# Binder design against ubiquitin-conjugating enzyme E2 G2

Target, ubiquitin-conjugating enzyme E2 G2: MAALKRLMAEHRQLMRNPPEALVAGPKTDDNYFEWDALIMGPEATPFEYGVFKCSLTFPKDYPMSPPKMRFLSDIFHPNIYADGRVCISILHPPGDDPMGYESAIERWSPVQNVEKILISVMSMLAEPNCESAANVDAAKLWRDNREQFLLRAKCSVKASLNL

Starting minibinder: MTEEQKRELAIEIRRLLGFGNGKFRSIEIYEDLLEFSQAVLEGKDATEIAKEGYKEMEKPAKEKGDYESLEKLEKLIEEYEKSQQ

This is the structural model for those sequences.
């Protein structure tokens, strides 16, 4: 109940104040816990011209726990698993660290929302974080052979466009 | 026109088609963006695709009073069309 009200409010906010380069909303009107999102590849990156369809799956206790986010076409990026799951700190739930030490890295909290998630993903596309790589091969190329990374990453654009 | 200038023009046309005038439902925008982007990336002339997108945008934009986006998009499509001759 609380999660549904929050998700409906977020959708209304996105419709009233649409962010640039991002579209997100429920796949169907009768299930607000499953969303589609479209992310346009950031200018001046190898992902430029890409139209990346993503899914977000929200937990029943949203916004206490983050959604899971997945790219639906193949994409070569250090912070995205081969199966499309997005691995960035804003989608990371609070740790189970009994000592209470948390890194300075921004993590999920109930004040976060879908818009902030999508903005963080766009930032991730332009600025990979190779410290915590979900795709080791992509992280290695980003660090050690930027030209080959760019060539491999550009294939993601074709995949997003069904080419 | 340089290849960089053509790319910037196509990006702005795509932005206006997708986000101008509040086409905010993902499935409706996705197909328009996909078709335009595919044509541009394949080196094909996407002029007619852009003109169809303009027609689809016209009624919603006028209903919201957003004539500025319509005028800007029309000019960009004309410039794009000239670059494809």
């Amino acid at each position: 109940m609380a999660a549904l009200k929050r998700l409906m409010a977020e959708h209304r906010q996105l419709m009233r104040n649409p962010p640039e380069a991002l579209v997100a909303g429920p796949k169907t009107d009768d299930n607000y816990f499953e969303w589609d999102a479209l992310i346009m590849g950031p200018e001046a990156t190898p992902f430029e011209y890409g139209v990346f369809k993503c899914s977000l799956t929200f937990p029943k206790d949203y916004p206490m726990s983050p959604p899971k986010m997945r790219f639906l076409s193949d994409i070569f990026h250090p912070n995205i698993y081969a199966d499309g799951r997005v691995c960035i700190s804003i989608l990371h739930p609070p740790g189970d660290d009994p000592m209470g030490y948390e890194s300075a890295i921004e993590r999920w909290s109930p004040v976060q929302n879908v818009e902030k998630i999508l903005i963080s993903v766009m930032s991730m596309l332009a600025e990979p974080n190779c410290e915590s790589a979900a795709n080791v091969d992509a992280a290695k190329l980003w660090r050690d052979n930027r030209e080959q990374f760019l060539l491999r990453a550009k294939c993601s654009v074709k995949a997003s466009l069904n080419l | 026109m340089t290849e960089e200038q053509k790319r910037e023009l196509a990006i702005e046309i795509r932005r206006l088609l997708g986000f101008g005038n509040g086409k905010f439902r993902s499935i409706e925008i996705y197909e328009d963006l996909l078709e335009f982007s595919q044509a541009v990336l394949e080196g094909k002339d996407a002029t007619e695709i852009a003109k169809e997108g303009y027609k689809e945008m016209e009624k919603p934009a006028k209903e919201k009073g957003d004539y500025e986006s319509l005028e800007k998009l029309e000019k960009l499509i004309e410039e794009y069309e000239k670059s494809q001759q």

Every structure and binding outcome here is computed, not measured.

## 1. Variant F19A, L34D

Each variant edits the best binder so far, called the template. Binder F19, in helix 1, rests on target A21, L22 and M40; L34, in helix 2, meets target L161. What do these edits do to affinity?

Prediction: They reduce it. No reliable pose emerges. Shrinking one hydrophobic contact and charging another probably weakens both.

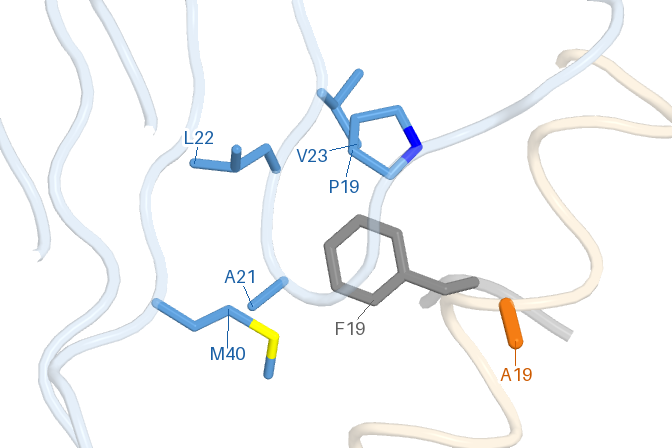
F19A on the template's pose near target A21, L22 and M40, with the old side chain gray, the new orange and target residues blue. Dashes in these pictures mark polar contacts in a single prediction; a bond that most other predictions lack is treated as absent in the text.

## 2. Variant R7F, S37V

Binder R7, in helix 1, lies against target Y49 and hydrogen-bonds to its backbone. S37, in helix 2, touches target L161. Can these edits be regarded as beneficial for binding?

Prediction: No, they are detrimental. The placement is uncertain. Phenylalanine cannot supply arginine's hydrogen bond, and valine favors helices only weakly; either could matter.

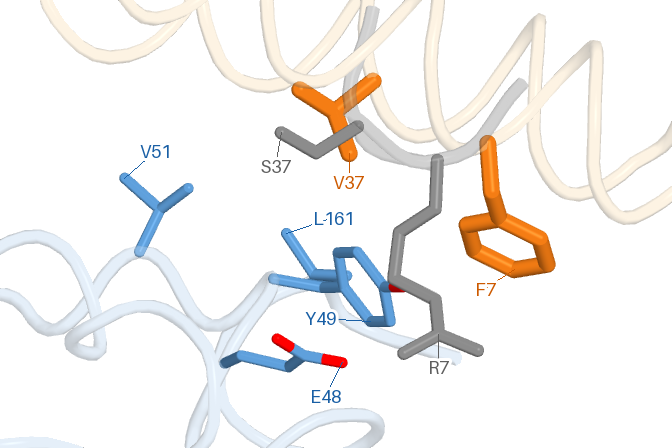
R7F and S37V with target Y49 and L161.

## 3. Variant R7W, F19V, S26R, L34F

Binder R7 holds target Y49, F19 covers target A21, L22 and M40, and L34 meets target L161. Loop residue S26 grazes target V23. Would these edits be a gain or a loss for binding?

Prediction: A loss. The binder finds no dependable pose. Three contacts change size together, perhaps spoiling the fit.

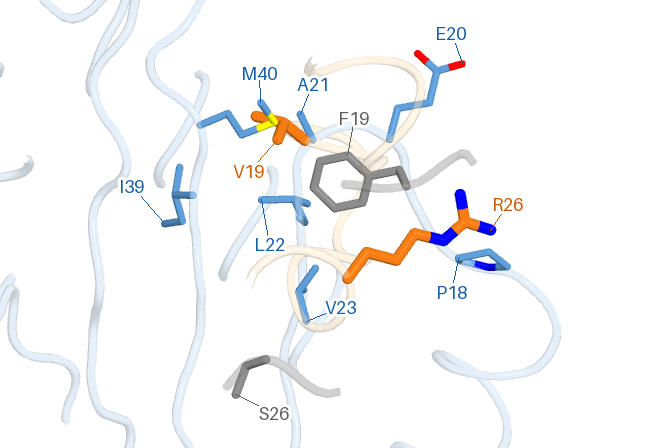
F19V and S26R on the template's pose near target A21, V23 and M40.

## 4. Variant I11V, I27N, L34G, E42K

Binder I11, in helix 1, contacts target E48 and Y49. In helix 2, L34 touches target L161, E42 touches target L163, and I27 has no lasting contact. How does affinity respond?

Prediction: It falls. The docking is unresolved. Valine and glycine offer less hydrophobic surface, and glycine may also loosen the helix.

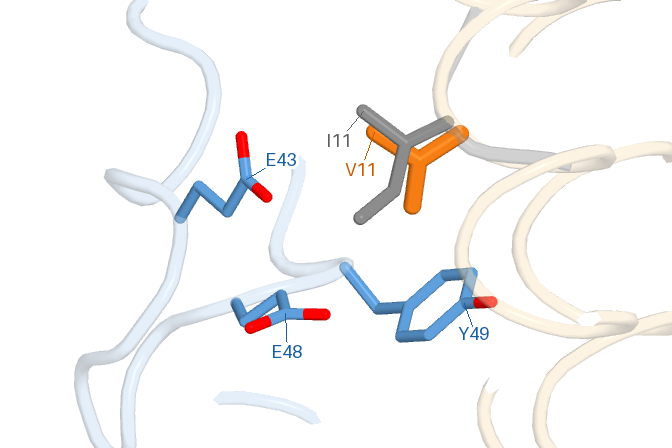
I11V on the template's pose near target E48 and Y49.

## 5. Variant R15G, S26W

Binder R15, in helix 1, only brushes target E20 and M40, as S26 does target V23. Is this pair beneficial for engaging the target?

Prediction: No, it is detrimental. No trustworthy pose results. Such faint contacts hardly explain this, though glycine may destabilize helix 1.

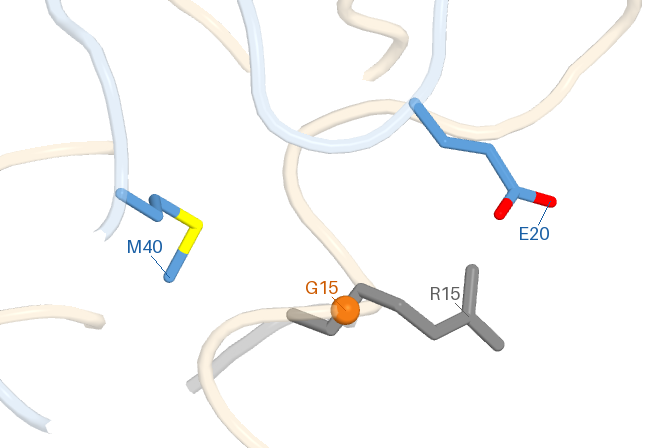
R15G on the template's pose near target E20 and M40.

## 6. Variant R14Y, E28K, Y30A, E71K

Binder R14, in helix 1, lies on target M40 and Y49 and hydrogen-bonds to the latter's backbone. Y30, in helix 2, covers target L38 and V51. E28 (helix 2) and E71 (helix 4) make no steady contact. Does binding gain or lose?

Prediction: It loses. The arrangement is uncertain. Removing the Y30 ring or disturbing the R14 hydrogen bond could be responsible.

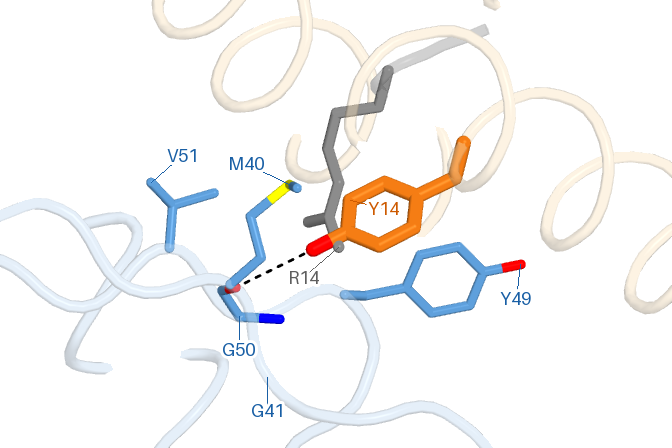
R14Y with target M40, Y49 and G50.

## 7. Variant I29L, Y30F, L34E, S37D

All four sit in binder helix 2. Y30 contacts target L38 and V51, L34 and S37 meet target L161, and I29 has no stable contact. What happens to affinity?

Prediction: It drops. No convincing pose appears. Two carboxylates beside a hydrophobic leucine seem likelier causes than the conservative edits.

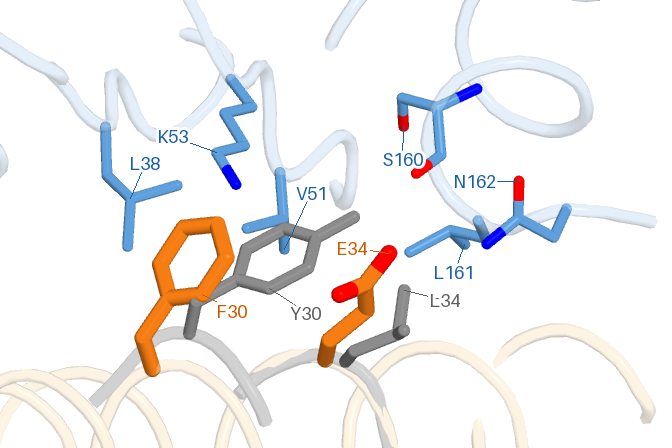
Y30F and L34E on the template's pose near target L38, V51 and L161.

## 8. Variant F24Q, L33D

Binder F24, in helix 1, skims target P18 and V23; L33, in helix 2, skims target M40 and V51. Do these edits benefit binding?

Prediction: No, they harm it. The pose cannot be trusted. Both hydrophobic residues may support the binder's own fold, and aspartate is costly to bury.

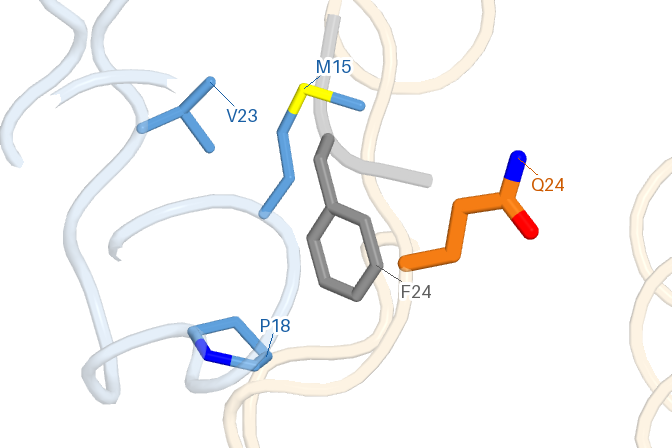
F24Q on the template's pose near target P18 and V23.

## 9. Variant I11R, G18M

In binder helix 1, I11 rests on target E48 and Y49, while G18 has no lasting contact. Would these edits be a gain or a loss for binding?

Prediction: A large gain, and this becomes the template. R11 lies on target M40 and E43, forms a salt bridge with E43 and hydrogen-bonds to the G41 backbone. M18 nestles against target A21, L22, V23, L38 and M40. Charge pairing and a filled hydrophobic gap probably both help, though neither is tested alone.

The pose also shifts. Binder K23 reaches target M15, and R25 bonds to target D29 and the P26 backbone. Binder F19 leaves target A21 and M40, and Y30 leaves target V51.

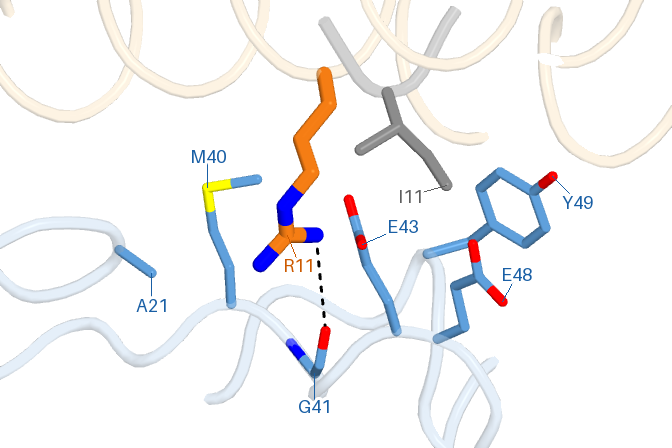
I11R with target M40, G41 and E43.

## 10. Variant R14E, F19L, N21S, Y30A

Binder R14 now lies on target M40 and Y49, hydrogen-bonding to the Y49 and G50 backbones. F19 touches target P18, Y30 rests on target L38, and N21, in helix 1, grazes it. What does this set do to affinity?

Prediction: It reduces it sharply. L19 keeps its contact and S21 remains marginal, but A30 loses target L38 and E14 scarcely reaches the target. Glutamate cannot donate hydrogen bonds to backbone carbonyls, which may explain part of the cost.

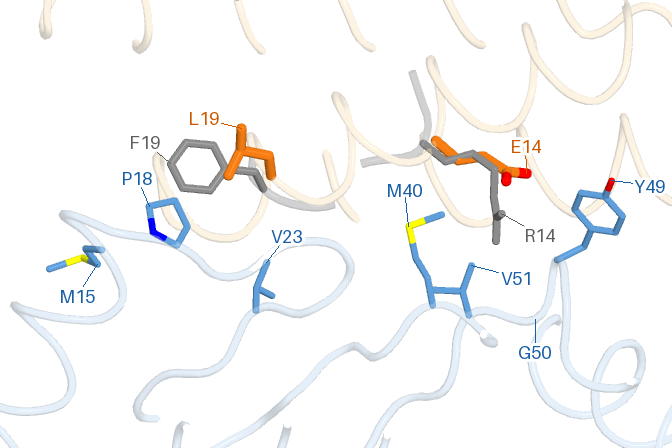
R14E and F19L with target P18, M40 and Y49.

## 11. Variant R11K, R15S, F19Y, R25Y

Binder R11 engages target M40, G41 and E43, R15 lies on target E20 and M40, and F19 meets target P18. Loop residue R25 bonds to target P26 and D29. Can these edits be called beneficial for binding?

Prediction: No, they are detrimental. K11 retains only the salt bridge, and S15 makes little contact. Y19 stays on target P18, while Y25 trades its bonds for one to target H11. Charge alone may not replace arginine's contacts at position 11.

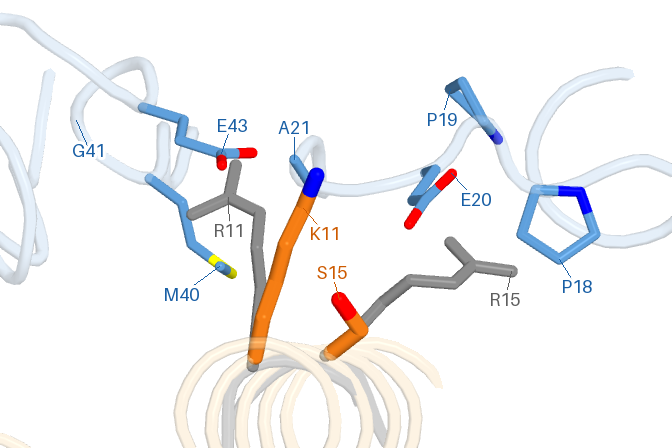
R11K and R15S with target E20, M40 and E43.

## 12. Variant R14I, R15K, L34D

Binder R14 contacts target M40, Y49 and G50, R15 touches target E20 and M40, and L34 now rests on target V51. Is this a gain or a loss for binding?

Prediction: A large loss. I14 keeps the packing without the hydrogen bonds, and D34 sits against hydrophobic target L161. These changes apparently outweigh a new salt bridge between K15 and target E20.

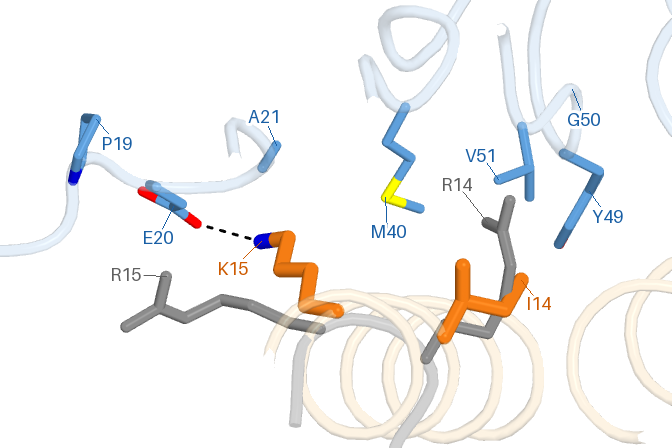
R14I and R15K with target E20, M40 and Y49.

## 13. Variant R7L, F19H, R25I, L41I

Binder R7 now only brushes target E48 and Y49. F19 meets target P18, R25 bonds to target P26 and D29, and L41, in helix 2, rests on target Y49. Where does affinity go?

Prediction: Far down. L7 settles on target Y49, but I41 moves to target L163, H19 leaves target P18, and I25 loses both polar bonds. These scattered losses probably add up.

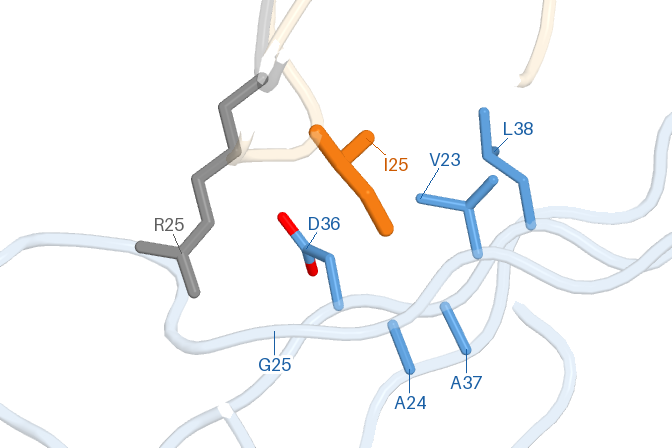
R25I near target V23, A24 and G25, with the template laid onto the variant's pose.

## 14. Variant R14Q, R15F, R25K

Binder R14 lies on target M40 and Y49, bonding to the Y49 and G50 backbones. R15 touches target E20 and M40, and R25 bonds to target P26 and D29. Are these edits beneficial for binding?

Prediction: Yes, and the variant becomes the template. F15 spreads across target P18, E20, A21 and M40, plausibly burying more hydrophobic surface. Q14 preserves the packing and the Y49 hydrogen bond, which E14 and I14 lacked. K25 keeps only the P26 bond, and binder L34 regains target L161.

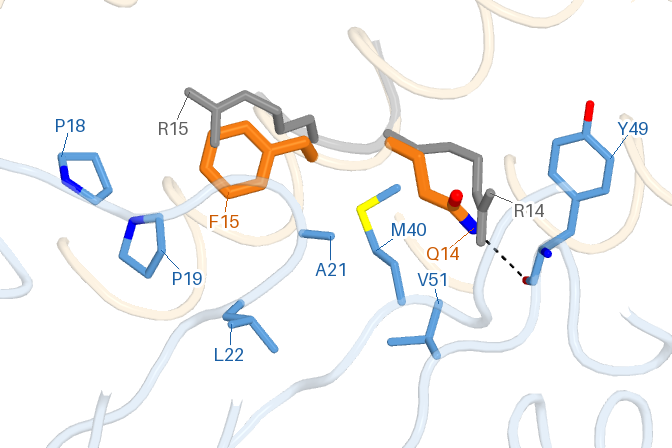
R15F and R14Q with target P18, A21, M40 and Y49.

## 15. Variant G22F, I27E, V40A, G65K

Binder G22, in helix 1, barely reaches target V23, and V40, in helix 2, contacts target Y49. I27 and loop residue G65 have no steady contact. Would binding gain or lose?

Prediction: It gains, and the edits are kept. F22 covers target V23, A24, D36, A37 and L38. A40 still meets target Y49, E27 and K65 make no lasting contact, and K25 loses its hydrogen bond to target P26. The ring filling space over the target's strands is the likeliest cause, though it is not isolated.

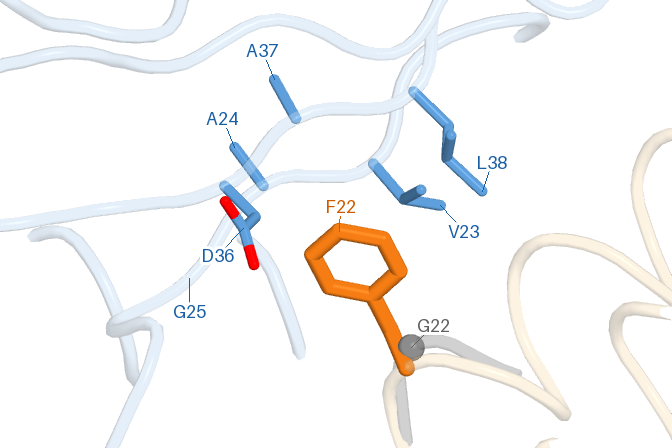
G22F with target V23, A24, D36 and L38.

## What the target wants

The best design is variant 15, with a confidently modelled interface and predicted binding far better than the start: MTEEQKRELAREIQFLLMFGNFKFKSEEIYEDLLEFSQAALEGKDATEIAKEGYKEMEKPAKEKKDYESLEKLEKLIEEYEKSQQ

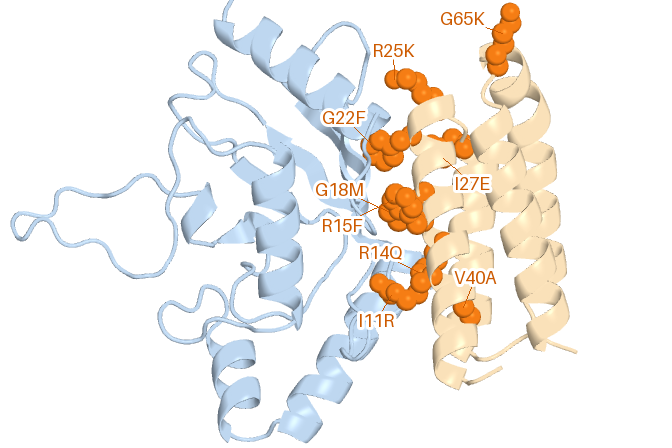
The final complex, with the target pale blue, the binder pale orange and side chains changed from the start as orange spheres.

The predictions favor large hydrophobic side chains along binder helix 1. F15, M18, F19 and F22 cover the target surface around P18, A21, V23, L38 and M40. Beside them, arginine suits binder position 11, pairing with target E43 and the G41 backbone, and position 14 appears to need a hydrogen-bond donor that reaches the target Y49 backbone. Binder K25 ends up paired with target D29.

Helix 2 supplies a second, mostly hydrophobic strip: binder Y30 on target L38, L33 and L34 on target V51, L34 and S37 on target L161, and A40 and L41 on target Y49.

The predictions disfavor acidic residues at binder positions 14, 33, 34 and 37, small ones at 15, 19 and 30, and loss of the positive charge at 25. Every variant combines edits, so these preferences for single positions remain inferences.